# Fitting a helical minibinder to cyclic pyranopterin monophosphate synthase

This site on cyclic pyranopterin monophosphate synthase posed a problem of mixed chemistry. Isoleucines lay among glutamines along a helix, with lysines nearby and a loop and a strand on the flanks. A partner had to cover nonpolar surface without stranding polar groups away from water or hydrogen bonds.

Target sequence: MSNFTHINKDNNPKMVDVSDKKTTKRTATAKATLFLGKEILSHFTNDELITKKGPVFQTAIIAGIQGVKKTSELIPMCHPLLINGVDVDIKIADSETIEVFCKVTIEGKTGVEMEALTGVNITCLTIYDMCKSISQEIVIKEVRLLEKTGGKSDIKNG

Starting minibinder, 93 residues: SGDMDKLYPSYRLFRDALRAGDEDLMRAVSRYLYILVQNLDPDEGRELRRILEDAGVDPDELERIAREGSNQEMLEFNERNAVAIYEEMARRR

A model of the two together, with the target as the first chain:
Amino acid sequence: MSNFTHINKDNNPKMVDVSDKKTTKRTATAKATLFLGKEILSHFTNDELITKKGPVFQTAIIAGIQGVKKTSELIPMCHPLLINGVDVDIKIADSETIEVFCKVTIEGKTGVEMEALTGVNITCLTIYDMCKSISQEIVIKEVRLLEKTGGKSDIKNG
Amino acid sequence: SGDMDKLYPSYRLFRDALRAGDEDLMRAVSRYLYILVQNLDPDEGRELRRILEDAGVDPDELERIAREGSNQEMLEFNERNAVAIYEEMARRR
């Protein structure tokens, strides 16, 4: 039996029983917007940016996948989950900006929005680290949840 | 170029992903390996060929995949061969 405590409207602890939640297919998709500037992006070719540190986007995708799978080690109230699928994608938005997407899929009782958000954040941090010698103007501008499905309430922001 | 230094930890990560049944990570690391192999300089390419030969792995197959193959062919190559390649690299260190 889970001993979750949930504060009701009277601010008193209340145990939450999650045993009634169904195992379902659940997804979450997060998006991040990263400003790189024209100097970094002018060297983009063949769907990648190659540096002396290696391929930037593919390195960041690996880091993002690992970040998703390590979310419970980083976010204190996230339980360990057996993740069924992770898809990290990086798109050029304009001459200065990229967008990073992370979709996470699980068969389980818990949503994966924190896992998707962790994935885009770690991807962005890895791109930042690999490109910072080229430009000091890198900004992670926005991180948001785009979509969440298969749980109690679906969300779509777009 | 220094890309040989990245090959060993990448093959280690692929072997670990394979043993865990982690298909997302296997695909991601295989794509990374594909890019690394395509960008080796001639001295690094010769060193990798020797490692593959000593591991009992067909270097001509990898060379063809890097030149004209696909990410799926690279994944299948790594599924068959990455453990042997990793073990040979580990023995040399």
């Amino acid at each position: 039996m889970s001993n979750f405590t949930h504060i009701n409207k009277d601010n008193n602890p209340k145990m939450v029983d999650v045993s009634d939640k169904k195992t379902t297919k659940r997804t979450a998709t997060a998006k991040a917007t990263l400003f790189l500037g024209k100097e970094i992006l002018s060297h983009f070719t063949n769907d990648e940016l190659i540096t002396k540190k290696g391929p930037v986007f593919q390195t960041a995708i690996i880091a993002g996948i690992q970040g998703v799978k390590k979310t419970s080690e980083l976010i204190p109230m996230c339980h360990p989950l057996l993740i069924n699928g992770v898809d990290v994608d990086i798109k050029i938005a304009d001459s200065e900006t990229i967008e990073v997407f992370c979709k996470v899929t699980i068969e389980g009782k818990t949503g994966v929005e924190m896992e998707a958000l962790t994935g885009v954040n770690i991807t962005c941090l890895t791109i930042y680290d690999m490109c910072k010698s080229i430009s000091q103007e890198i900004v992670i501008k926005e991180v948001r949840l785009l979509e969440k499905t298969g749980g109690k309430s679906d969300i779509k922001n777009g | 170029s220094g890309d040989m230094d990245k090959l060993y930890p990448s093959y280690r990560l692929f072997r670990d992903a394979l043993r865990a049944g982690d298909e997302d990570l296997m695909r991601a690391v295989s794509r990374y390996l594909y890019i690394l192999v395509q960008n080796l300089d001639p001295d690094e390419g010769r060193e990798l060929r020797r490692i593959l030969e000593d591991a009992g792995v067909d270097p001509d197959e990898l060379e063809r995949i890097a030149r004209e193959g696909s990410n799926q062919e690279m994944l299948e190559f790594n599924e068959r061969n990455a453990v042997a390649i990793y073990e040979e690299m580990a023995r040399r260190r």

Every structure and binding effect described here was computed rather than measured.

In the starting model, the binder's second helix lay against target P55, Q58, T59, I62 and I65. Its first turn met target G85 and V86, and the preceding loop reached target K69. Each round tested a replacement in the working design, meaning the best design up to that point.

## Round 1: L25W

For the binder carrying L25W, predicted association with the target was disfavored relative to the starting design. Binder L25, early in the second helix, had rested against target I65. With tryptophan there, the complex could not be placed reliably, so its new contacts were unknown. The rigid indole may have been too bulky for a space that accommodated an aliphatic chain. The start remained the working design.

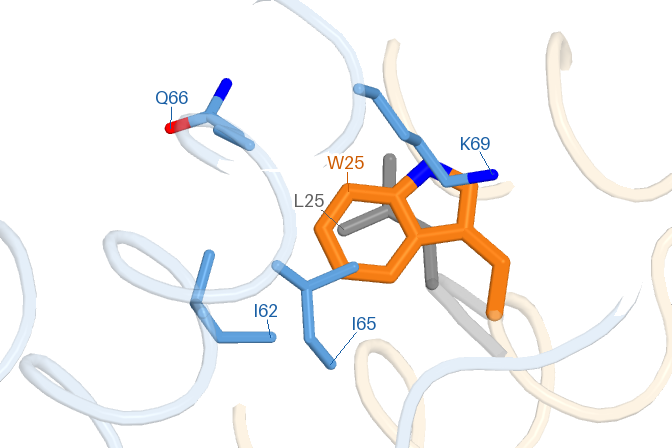
L25W beside target I62, I65, Q66 and K69, with the old side chain in gray, the new one in orange and target residues in blue. Only one of the repeated predictions is pictured each time, with dashes for its possible hydrogen bonds; some don't hold up in repeat predictions, and the text doesn't count them.

## Round 2: L36T

L36T was a predicted gain for binding. Leucine at this position in the second helix had only grazed target P55, and the smaller, more polar threonine did the same. Elsewhere, binder Y32 lost its packing against target Q58. These contacts did not explain the improvement. L36T was carried into the working design.

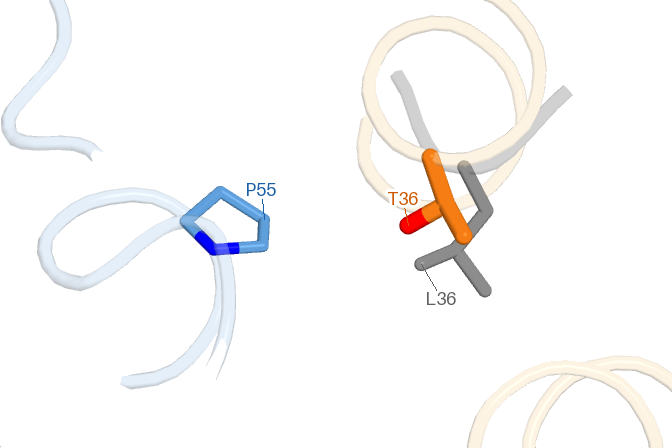
L36T shown with target P55.

## Round 3: D22K

In the D22K mutant, computed binding was greatly diminished. Binder D22, in the loop before the second helix, had leaned on target K69 and formed a salt bridge with it. The variant gave no trustworthy bound arrangement. Reversing the charge probably exchanged an attraction for repulsion between lysines, and the working design kept D22.

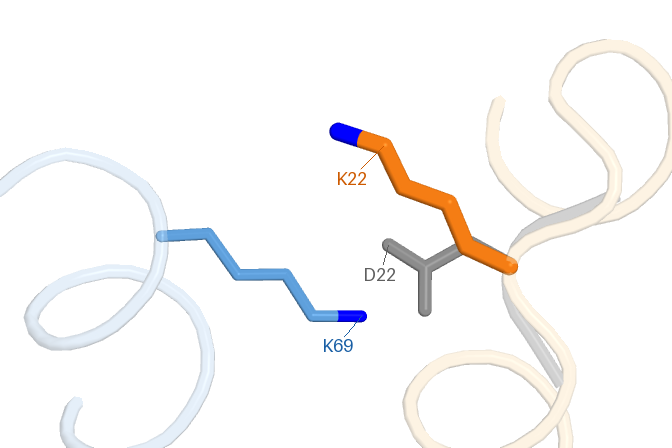
D22K near target K69, with the variant laid onto the earlier design's pose.

## Round 4: D24L

The D24L variant, modelled with the target, appeared to be a much weaker binder than the working design. Binder D24, at the start of the second helix, had contacted target G85 and V86 and hydrogen-bonded to the V86 backbone. In this background it also formed a salt bridge with target K69.

The variant's placement was too uncertain to read contacts from. Leucine's side chain could supply neither polar interaction, but its branched shape may also have fitted poorly beside the strand, and this round could not separate those effects. The replacement was dropped.

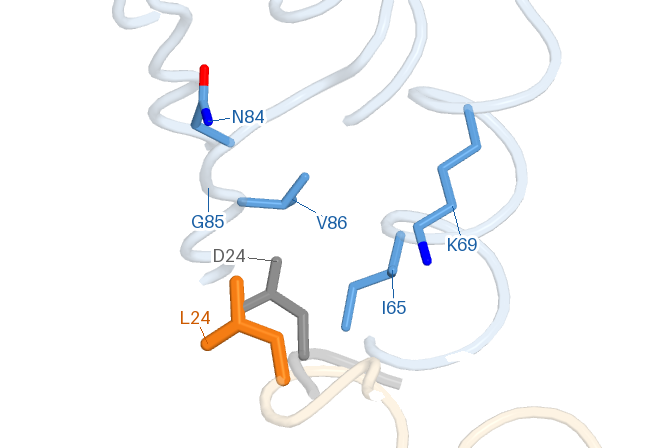
D24L shown with target I65, K69, N84, G85 and V86.

## Round 5: S10M

When S10M was introduced, the predicted complex became much tighter. Binder S10, in the first helix, had made no consistent contact with the target. Methionine just reached target I62, and binder K6 gained a hydrogen bond to the backbone of target K52. The longer nonpolar chain may have helped cover the isoleucine or settle the first helix, although so light a contact did not fully explain so large a gain. S10M joined L36T in the working design.

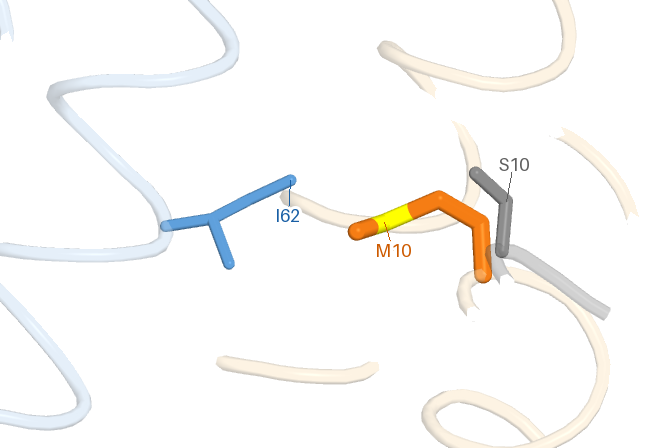
S10M shown with target I62.

## Round 6: I35V

With I35V, association was predicted to be less favorable than for the working design. Binder I35, in the second helix, had spanned target P55 and Q58, whereas valine, a carbon shorter, kept only P55. Binder Y32 regained contact with target Q58, but binder L25 left target I65, and the hydrogen bond from the binder's A28 backbone to target Q58 disappeared. The shorter chain seemed to alter how the whole helix sat, and I35 was retained.

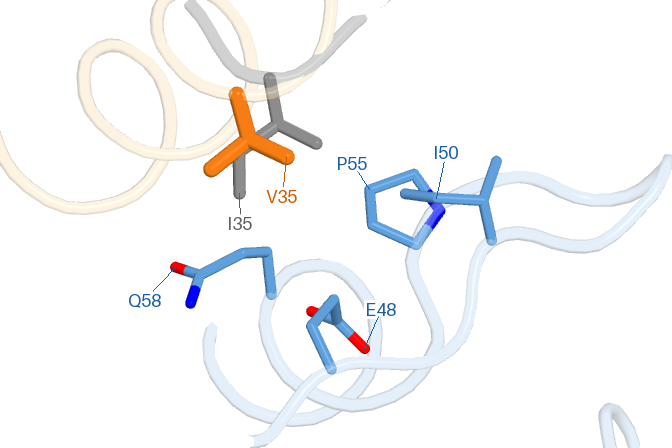
I35V beside target E48, I50, P55 and Q58.

## Round 7: I35W

I35W was a loss for computed binding. Tryptophan kept isoleucine's contacts with target P55 and Q58 and extended to target I50. The backbone hydrogen bond to target Q58 moved from binder A28 to binder Y32, and binder R31 no longer lay against that glutamine. The added surface apparently did not repay the rearrangement, so the working design stayed as it was.

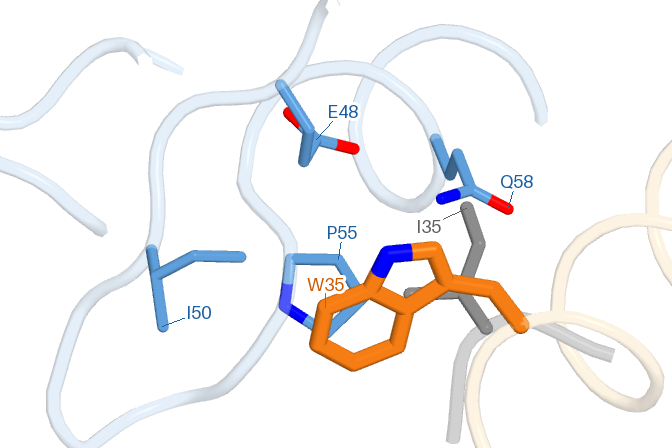
I35W beside target E48, I50, P55 and Q58.

## Round 8: P42E

In the P42E mutant, predicted binding was essentially preserved. Neither proline nor glutamate made lasting contact with the target from this position in the binder's third helix, which probably explained why such different chemistry mattered so little. The replacement was not carried forward.

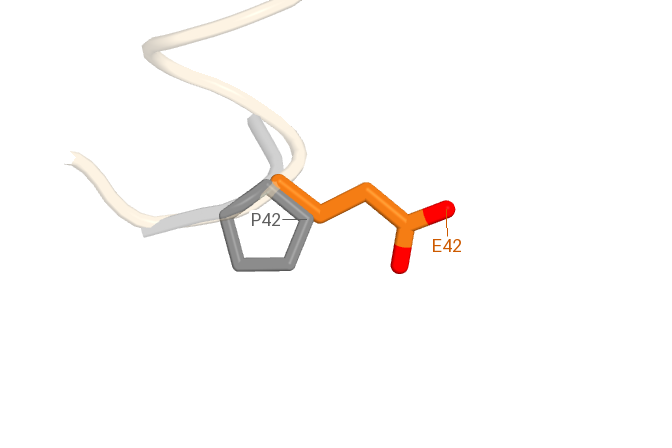
P42E, with no target residue close enough to be drawn.

## Round 9: D3L

Modelled in the complex, the D3L variant seemed a stronger binder than the working design. Neither aspartate nor leucine steadily touched the target from this spot early in the first helix. Binder Y32, however, gained a hydrogen bond to the backbone of target K53 and packing against target G54, while binder K6 lost its bond to the backbone of target K52. The benefit was presumably indirect, perhaps through a change in helix packing or local charge. The working design became D3L/S10M/L36T.

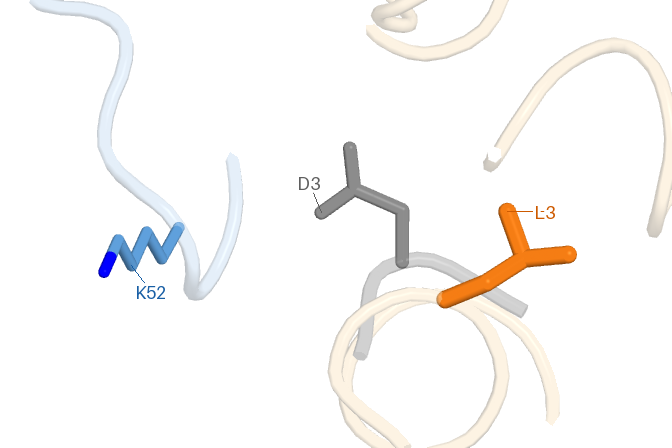
D3L shown with target K52.

## Round 10: L25M

When L25M was introduced, the predicted complex was about as tight as before. Binder L25 by then contacted target I65 and Q66, and methionine kept these while adding target I62. Packing was lost between binder L13 and target Q66, and between binder D22 and target K69. The flexible chain appeared to fit where tryptophan had not, with gains and losses roughly cancelling. L25 stayed.

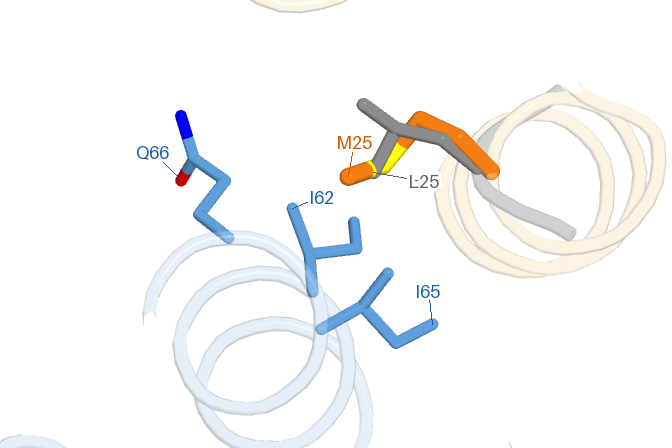
L25M beside target I62, I65 and Q66.

## Round 11: D24A

For the binder carrying D24A, computed association was on par with the working design. Binder D24 had touched target G85 and hydrogen-bonded to the backbone of target V86, while alanine only brushed target I65, N84 and V86. The carboxylate therefore seemed dispensable in this background, where it no longer bridged to target K69. The earlier penalty for leucine could have reflected either its shape or the different background. D24A was not adopted.

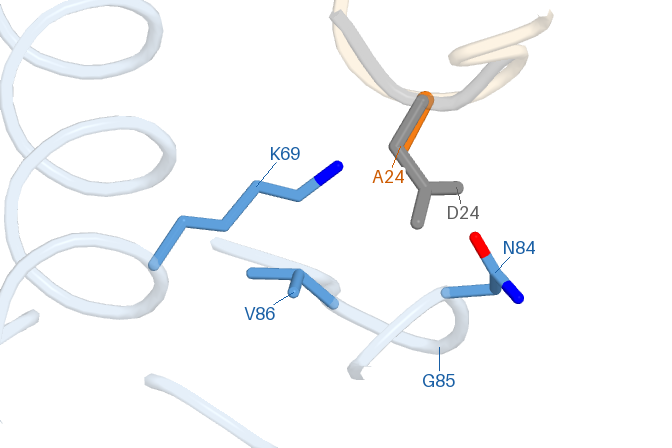
D24A beside target K69, N84, G85 and V86.

## Round 12: Y32A

Y32A was a large predicted loss for binding. From the middle of the second helix, binder Y32 had covered target G54, P55, T59 and I62 and hydrogen-bonded to the backbone of target K53. Alanine made only faint contact with target P55, Q58 and I62. Tyrosine probably suited this junction of loop and helix by pairing a broad ring with a polar tip, and the working design kept it.

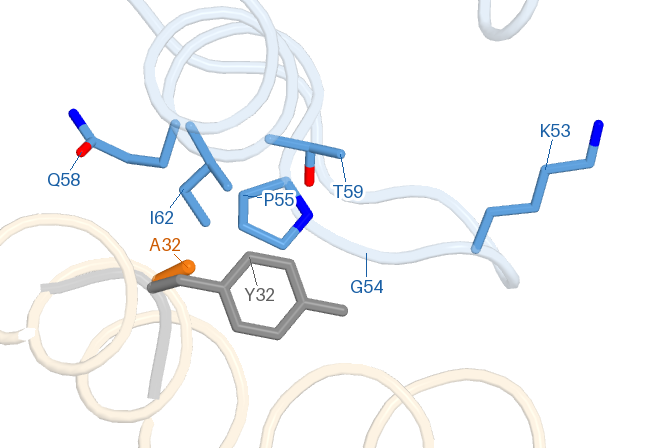
Y32A among target K53, G54, P55, Q58, T59 and I62.

## Round 13: I35N

The I35N mutant showed sharply diminished binding in the prediction. Asparagine still touched target Q58 and formed a hydrogen bond with it, but gave up isoleucine's contact with target P55. Target Q58 lost its bond to the binder's A28 backbone and its packing with binder R31. Binder K6 also parted from target K53, although binder D24 gained contact with target K69. The new hydrogen bond appeared a poor exchange for nonpolar cover over the proline, and the replacement was discarded.

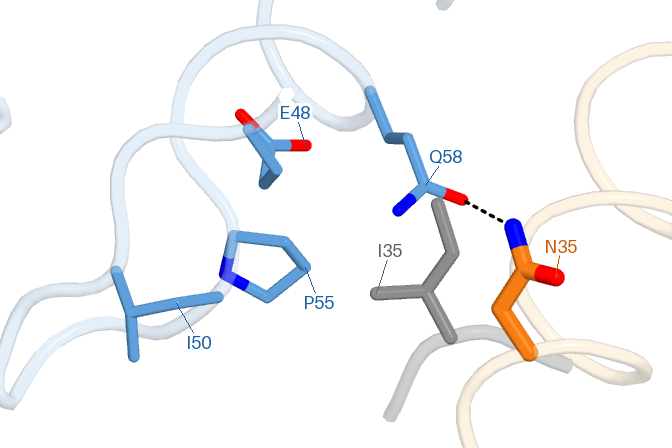
I35N beside target E48, I50, P55 and Q58.

## Round 14: I35Y

The modelled I35Y variant looked like a weaker binder than the working design. Tyrosine retained the contacts with target P55 and Q58 and added target E48, while binder Y32 came against target Q58. Binder D22 and L25 lost their packing with target K69 and Q66, respectively, and the binder's A28 backbone again lost its bond to target Q58. As with tryptophan, a large ring seemed to reach farther at the cost of unsettling the helix. I35 was kept.

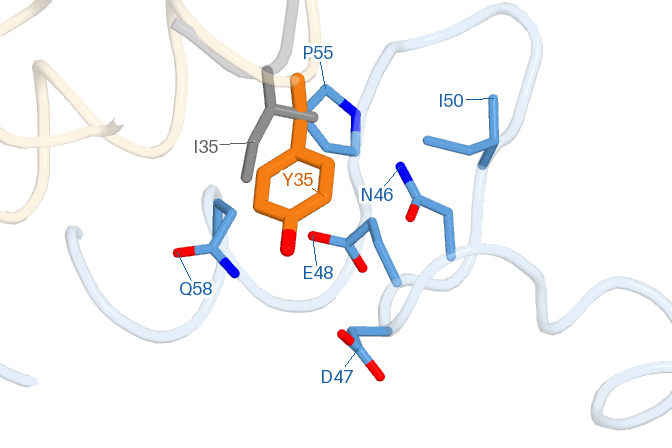
I35Y beside target N46, D47, E48, I50, P55 and Q58.

## Round 15: D24M

When D24M was introduced, the complex was predicted to be about as tight as that of the working design. Methionine lay along target N84, G85 and V86, exchanging aspartate's hydrogen bond to the V86 backbone for broader packing. Binder L13, D22 and L25 lost packing with target Q66, K69 and I65, respectively. These changes may have offset one another, and D24 was retained.

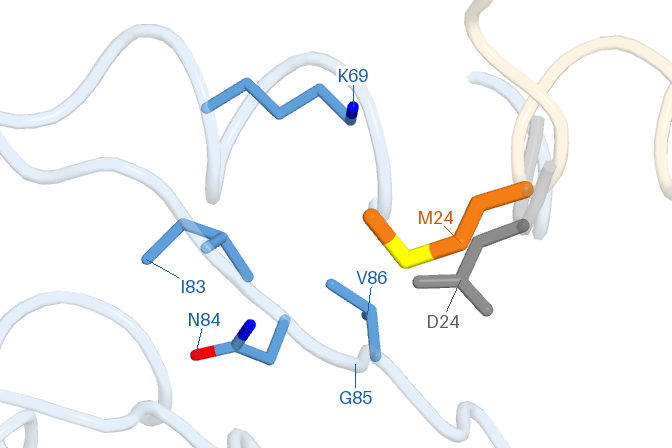
D24M beside target K69, I83, N84, G85 and V86.

## The final design

The best design overall was D3L/S10M/L36T. It was predicted to bind far better than the start, and its interface was modelled with confidence.

Final sequence: SGLMDKLYPMYRLFRDALRAGDEDLMRAVSRYLYITVQNLDPDEGRELRRILEDAGVDPDELERIAREGSNQEMLEFNERNAVAIYEEMARRR

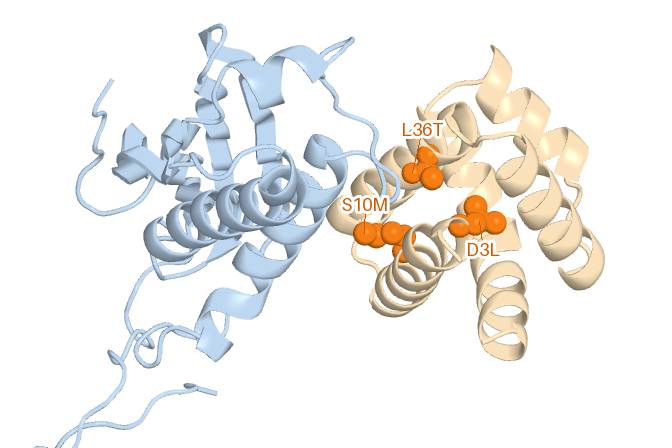
The whole final complex, with the target in pale blue, the binder in pale orange and the side chains changed by D3L/S10M/L36T as orange spheres.

## What the target wanted from a binder

The predictions favored an interface carried by the binder's second helix and the loop before it. Tyrosine at binder position 32 covered the target between G54 and I62 and bonded to its loop backbone, while an acidic side chain at binder position 22 paired with target K69. Isoleucine suited binder position 35, over target P55 and Q58. Shorter, polar and aromatic alternatives all fared worse there, and each lost the hydrogen bond between the binder's A28 backbone and target Q58. Binder position 25 accepted leucine or methionine against target I65 and Q66.

Around that core, the models favored methionine at binder position 10, which joined binder V29 on target I62. They also favored binder L3 and T36, for reasons that direct contacts did not explain. Binder position 42 tolerated glutamate, and position 24 accepted aspartate, alanine or methionine in the final background.

The predictions argued most strongly against lysine at binder position 22, alanine at 32, asparagine at 35 and, in the earlier background where it was tested, leucine at 24. They also disfavored large aromatic rings at binder positions 25 and 35, even where a ring reached more of the target.